Designing a minibinder against a glyoxalase-family protein

The surface this binder covers is a stretch of beta strands and the loops beside them, rich in methionines, prolines and aromatic side chains, with a few acidic residues among them. It belongs to a glyoxalase/fosfomycin resistance/dioxygenase domain-containing protein. The binder has 70 residues and meets it with its first helix, its third helix and a loop.

Target sequence: MGFSLFINFDGDCRQAVDFYAHAFDSEVQGLMTFSEMPPDPTYVVSEEDRDKVMYCSMMIGGTNVMFSYVPSGMPFTRGNSISPVVSMKKDADVSRAFDRLKAGGTVDMELQTTFWSPLYGMVTDRFGVSWQLMIDE

Starting binder: SEKEEKELMKVVFELFKQFFMQVNEKKLQGKLNEEILKELMKNLAEKLKKQGVDIDSKDFYEKVKKKFLN

Every structure and outcome here is computed, and none has been confirmed by experiment. Each design is built on the current lead, the best so far, and compared with it.

Would changing Asn24 to Met, in the binder's first helix, strengthen its grip on the target?

Result: Yes, predicted binding strengthens. Asn24 hydrogen bonds to target Tyr55 and Asn64, whereas Met24 gives up those bonds and rests against target Gln29. Binder Leu28 also reaches target Met59. A flexible nonpolar side chain may be worth more here than hydrogen bonds that must compete with water. This design becomes the current lead.

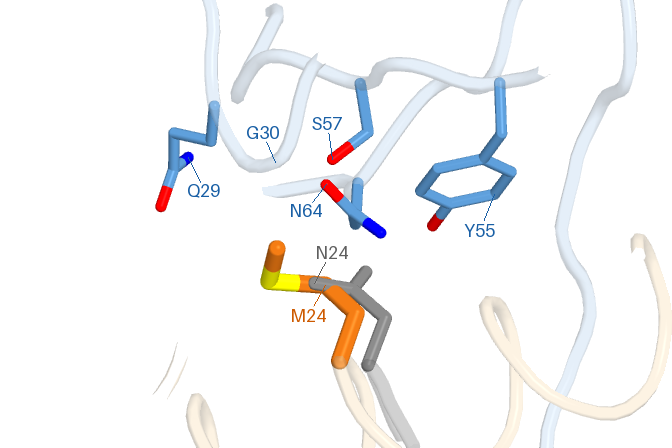
Asn24 to Met near target Gln29, Tyr55 and Asn64, with the old side chain gray, the new one orange and target residues blue. Dashes in these pictures mark polar contacts in a single prediction; some don't hold up in repeat predictions, and the text doesn't count them.

Would a binder with Phe20 to Tyr, Met24 to Ser, Phe60 to Val and Lys67 to Met be preferred over the current lead?

Result: No, the lead is predicted to bind far better. The variant cannot be placed reliably on the target, so its contacts are unknown. In the lead, Phe20 lies against target Met32, Met37 and Tyr55, Phe60 covers target Met37 and Pro38, and Lys67 forms a salt bridge with target Glu36. Disturbing these together is plausibly too much, though no single change can be blamed.

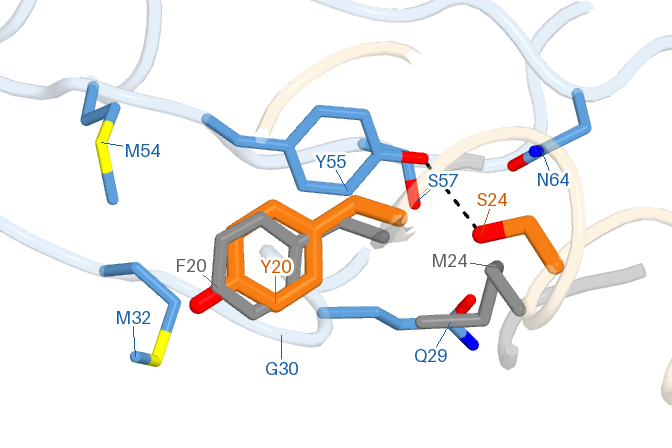
Phe20 to Tyr and Met24 to Ser near target Gln29, Met32 and Tyr55.

Should Phe60 to Glu, in the binder's third helix, be avoided?

Result: Yes, predicted binding drops sharply. Glu60 still touches target Pro38 but loses target Met37, and binder Lys63 lets go of target Met32 and Glu36. A charged carboxylate is probably a poor replacement for a broad ring on this nonpolar patch.

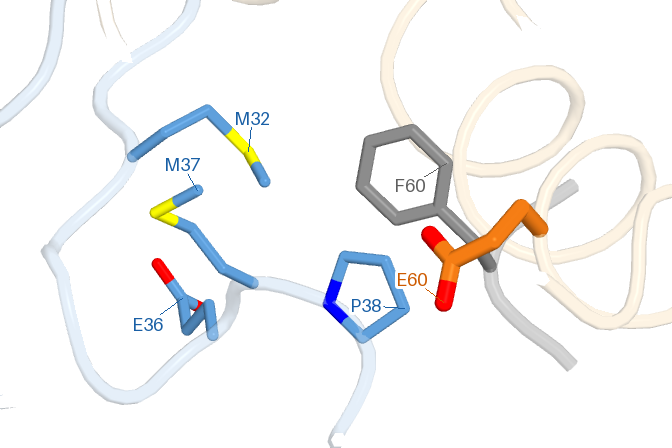
Phe60 to Glu beside target Met37 and Pro38.

What would Phe13 to Trp and Met21 to Ala, both in the binder's first helix, do to target engagement?

Result: Probably stronger engagement. Trp13 keeps the phenylalanine's contacts with target Phe34, Tyr43 and Met54, and trades Pro71 for Met37 and Val45. Ala21 still touches target Met66, while binder Lys67 loses its salt bridge. The larger ring may fill its hydrophobic site better, but the two changes share the credit. Both carry forward in the new lead.

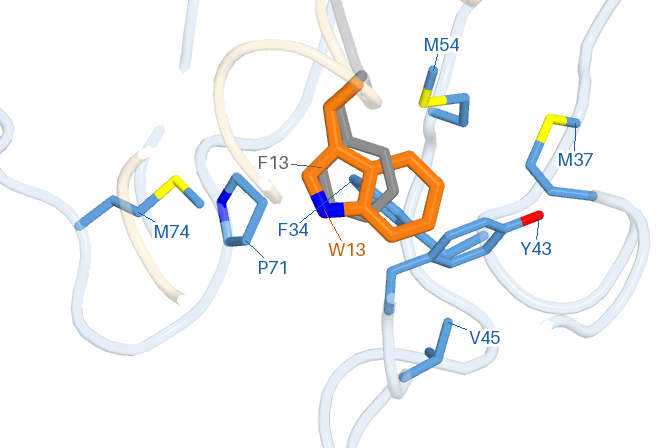
Phe13 to Trp among target Phe34, Met37, Tyr43, Val45 and Met54.

Suppose you need a binder at least as good as the current lead. Does one with Glu5 to Pro, Lys10 to Arg, Lys17 to Ala and Glu25 to Asp clear that bar?

Result: No, it is predicted to fall far short. Ala17 keeps target Phe6 but cannot reach target Met54 as lysine does. Arg10 stays on target Met74, and neither Pro5 nor Asp25 holds the target steadily. Shortening residue 17 or putting proline in the helix could be costly, but the effects cannot be separated.

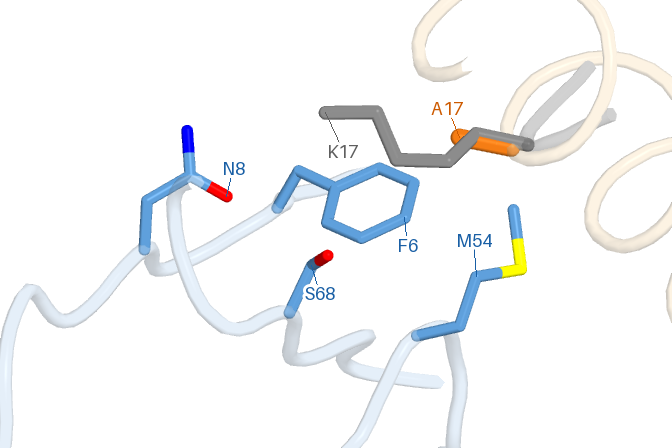
Lys17 to Ala near target Phe6, Asn8, Met54 and Ser68.

Would Trp13 to His, with Ile55 to Trp in the binder's loop, tighten the grip?

Result: No, the modelled grip weakens. His13 gains a hydrogen bond to target Tyr43 and touches target Pro71 and Met74, but loses Met37 and Val45. Trp55 lies on target Pro38, just as isoleucine does. A smaller, more polar ring may suit the site around residue 13 less well, although the loop change could also matter.

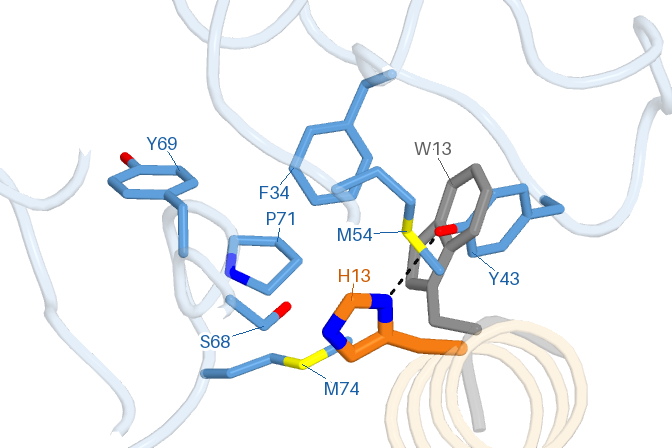
Trp13 to His among target Phe34, Tyr43, Met54, Pro71 and Met74.

Would a binder carrying Lys10 to Glu, Phe16 to Tyr, Leu28 to Glu and Lys63 to Glu be preferred over the current lead?

Result: No, the lead is expected to bind better. Glu63 puts a negative charge near target Glu36, whose backbone the lysine hydrogen bonds to. Glu28 bonds to target Asn64 but loses target Met59. Tyr16 loses target Tyr43, and Glu10 stays on target Met74. Charge repulsion and lost nonpolar contact are both reasonable suspects.

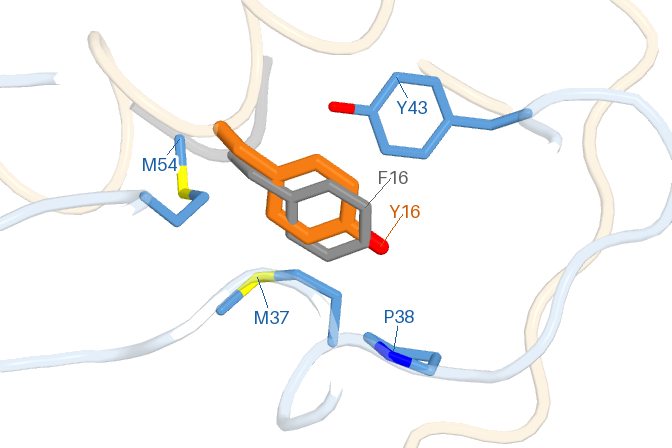
Phe16 to Tyr near target Met37, Pro38, Tyr43 and Met54.

Should Lys10 to Trp, in the binder's first helix, be avoided?

Result: Not necessarily; it is predicted to be neutral. Tryptophan leans on target Met74 as lysine does, and its extra bulk finds no new partner. The lead keeps Lys10.

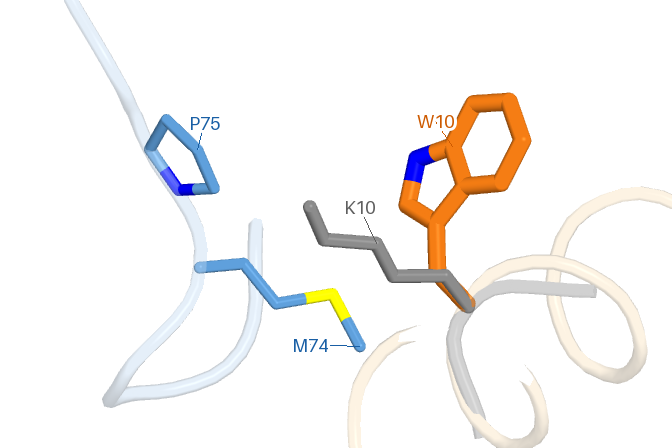
Lys10 to Trp beside target Met74 and Pro75.

Predict the consequence of changing binder Leu8 to Tyr, Leu28 to Met, Gln29 to Leu and Ile55 to Val.

Result: Probably weaker engagement. Tyr8 loses the leucine's contact with target Thr42. Met28 keeps target Met59 and Asn64, Val55 keeps target Pro38, and residue 29 has no lasting target contact either way. Binder Lys67 even regains its salt bridge, so the contacts explain the decline poorly.

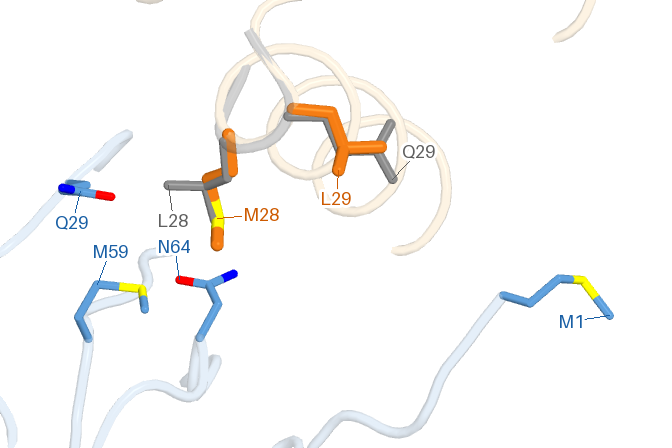
Leu28 to Met and Gln29 to Leu near target Met1, Gln29, Met59 and Asn64.

If you need to match or beat the current lead, does binder Lys10 to Arg alone qualify?

Result: Yes, it roughly matches the lead in predicted binding. One long, positive side chain replaces another against target Met74. The lead is unchanged, and this arginine seems unlikely to explain the earlier drop that included Pro5 and Ala17.

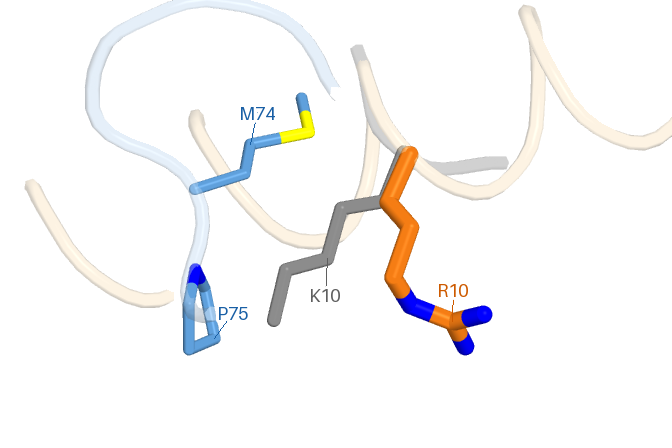
Lys10 to Arg beside target Met74 and Pro75.

Would Leu28 to Phe and Phe60 to Met give the binder a stronger hold?

Result: No, the predicted hold is far weaker. Phe28 keeps the leucine's partners, target Met59 and Asn64. Met60 retains target Pro38 but loses target Met37, as Glu60 did. This suggests that position 60 needs the shape of a ring as well as nonpolar character, though Phe28 may contribute.

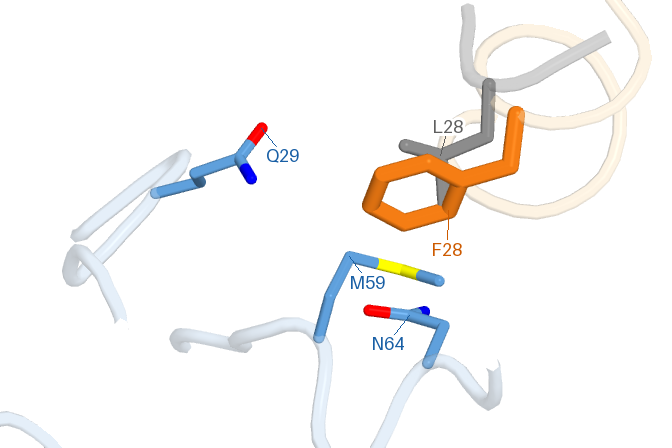
Leu28 to Phe near target Gln29, Met59 and Asn64.

Would a binder with Lys10 to Pro be preferred over the current lead?

Result: No; neither is predicted to bind better, and the lead stays. Proline can disrupt a helix, yet Pro10 still touches target Met74. Binder Trp13 shifts away from target Met37, Tyr43 and Val45 toward Asn8 and a hydrogen bond with Ser68. The same shift occurs in weaker designs, so it says little about the outcome by itself.

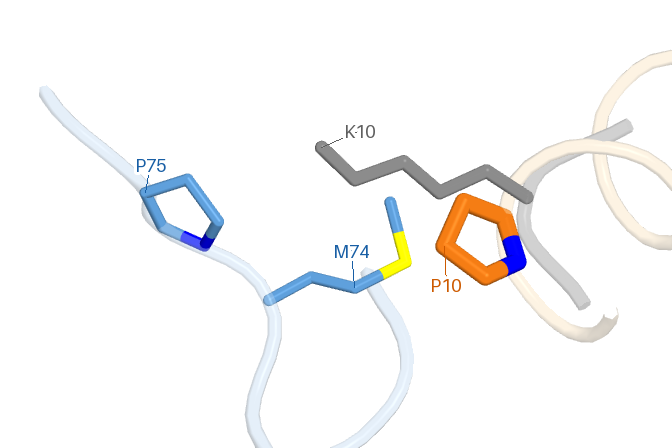
Lys10 to Pro beside target Met74 and Pro75.

Should the combination of Lys6 to Arg, Leu8 to Phe, Phe16 to Leu and Met24 to Phe, all in the binder's first helix, be avoided?

Result: Yes, predicted binding drops steeply, and no trustworthy bound arrangement emerges. In the lead, Lys6 hydrogen bonds to the backbone of target Gly73, and Phe16 spans target Met37, Pro38, Tyr43 and Met54. Removing that ring while adding rigid bulk at positions 8 and 24 may spoil the helix's fit.

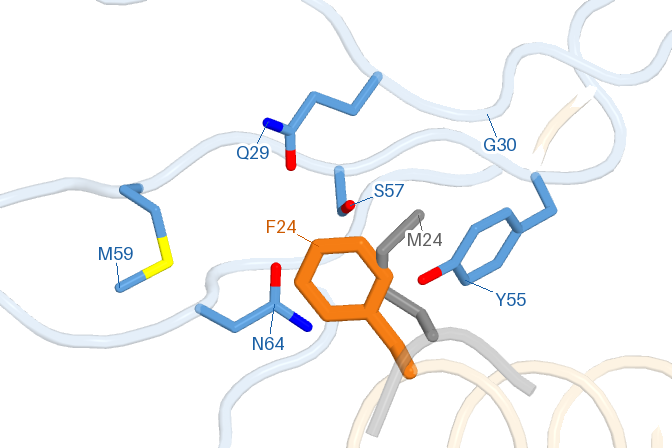
Met24 to Phe near target Gln29, Tyr55, Met59 and Asn64.

What follows from changing binder Ala21 to Val, Leu28 to Pro, Lys63 to Ala and Lys67 to Glu?

Result: Probably much weaker engagement, with the binder's position left uncertain. The lead's two lysines lie along target Met32, hydrogen bonding to the backbone of target Glu36 and Leu31. The variant removes both and puts an acid near target Glu36, while Pro28 may distort the first helix. Any of these could be responsible.

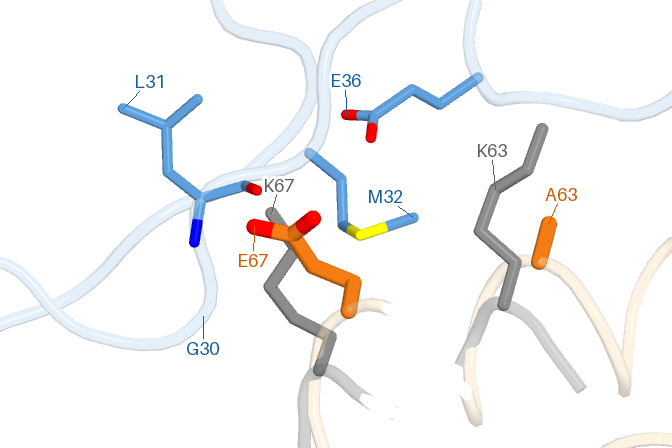
Lys67 to Glu and Lys63 to Ala, laid onto the earlier design's pose, near target Leu31, Met32 and Glu36.

You again need at least the current lead's performance. Does a binder with Met9 to Lys, Phe20 to Tyr, Ala21 to Leu and Ile55 to Tyr deliver it?

Result: No, predicted binding falls far short. Lys9 adds a salt bridge to target Asp49 and hydrogen bonds to target Ser72, Tyr55 in the binder extends to target Pro39 and Asp40, and Leu21 keeps target Met66. However, Tyr20 loses target Met37. Both designs containing Tyr20 fare badly, hinting that its hydroxyl is unwelcome, but neither tests it alone.

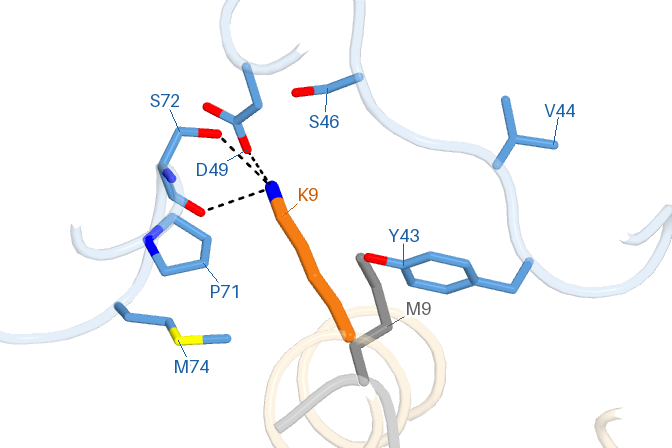
Met9 to Lys near target Tyr43, Asp49, Ser72 and Met74.

Would Met9 to Arg, Lys10 to Arg, Met41 to Ile and Asp56 to Glu strengthen the binder's grip?

Result: Yes, modelled binding strengthens. Arg9 keeps target Tyr43 and trades target Met74 for a hydrogen bond to the backbone of target Ser72. Arg10 stays on Met74, Glu56 just grazes target Pro38, and Ile41, in the second helix, has no stable target contact. Binder Trp13 again turns toward target Ser68. Since Arg10 alone is neutral, Arg9 is a plausible contributor, though an unproven one. All four changes enter the new lead.

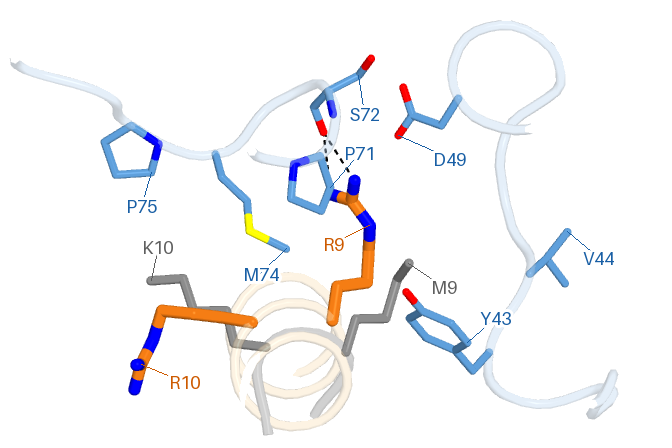
Met9 to Arg and Lys10 to Arg near target Tyr43, Ser72 and Met74.

Would a binder with Phe16 to Tyr alone be preferred over this lead?

Result: No; the two are predicted to bind about equally. Either ring covers target Met37, Pro38 and Met54, so the hydroxyl appears tolerated without adding anything. The lead keeps Phe16.

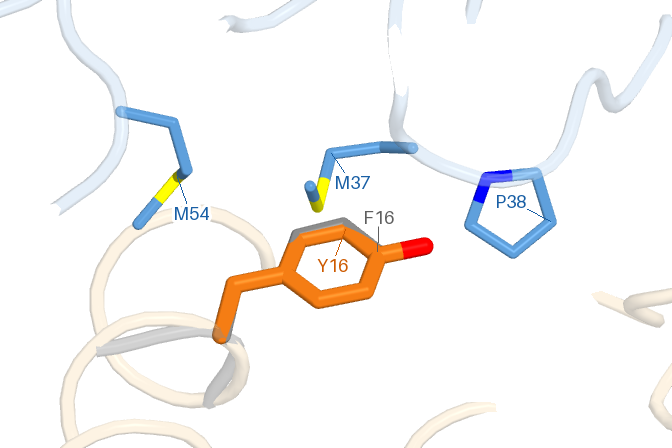
Phe16 to Tyr beside target Met37, Pro38 and Met54.

The best design overall therefore carries Arg9, Arg10, Trp13, Ala21, Met24, Ile41 and Glu56. It is predicted to bind far better than the starting binder, with a confidently modelled interface.

Final binder: SEKEEKELRRVVWELFKQFFAQVMEKKLQGKLNEEILKELIKNLAEKLKKQGVDIESKDFYEKVKKKFLN

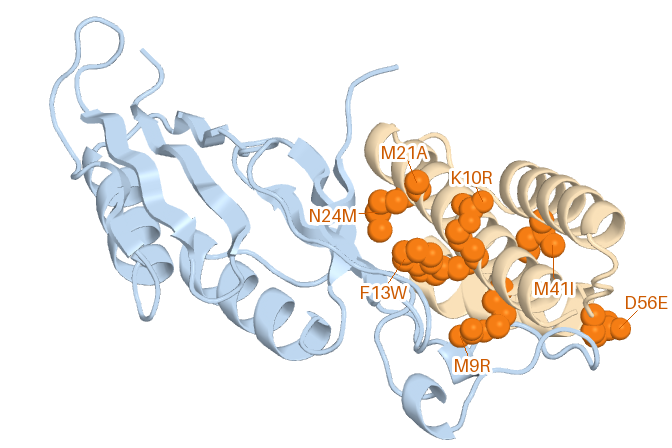
The final complex, with the target pale blue, the binder pale orange and the side chains that differ from the start as orange spheres.

For this target, the predictions favor aromatic rings on the methionine-rich surface. Binder Trp13 sits among target Phe34, Met54 and Pro71 and hydrogen bonds to Ser68. Phe20 covers target Met32, Met37 and Tyr55, while Phe60 and either Phe or Tyr at 16 cover target Met37 and Pro38. The best-supported single choices are keeping Phe60 and using Met rather than Asn at 24.

Around those rings, the favored design has Arg9 reaching the backbone of target Ser72, Lys17 on target Phe6 and Met54, a small Ala21 against target Met66, Leu28 at target Asn64, and Lys63 and Lys67 along the target's Gly30 to Glu36 stretch. Evidence for these comes from grouped changes and is less certain. Position 10 accepts very different side chains.

The predictions argue against an acid at 60 and, more tentatively, against smaller side chains at 13, 16, 17 or 60, tyrosine at 20, and negative charge near target Glu36. They also suggest that extra hydrogen bonds and salt bridges are no guarantee of a better design on this surface.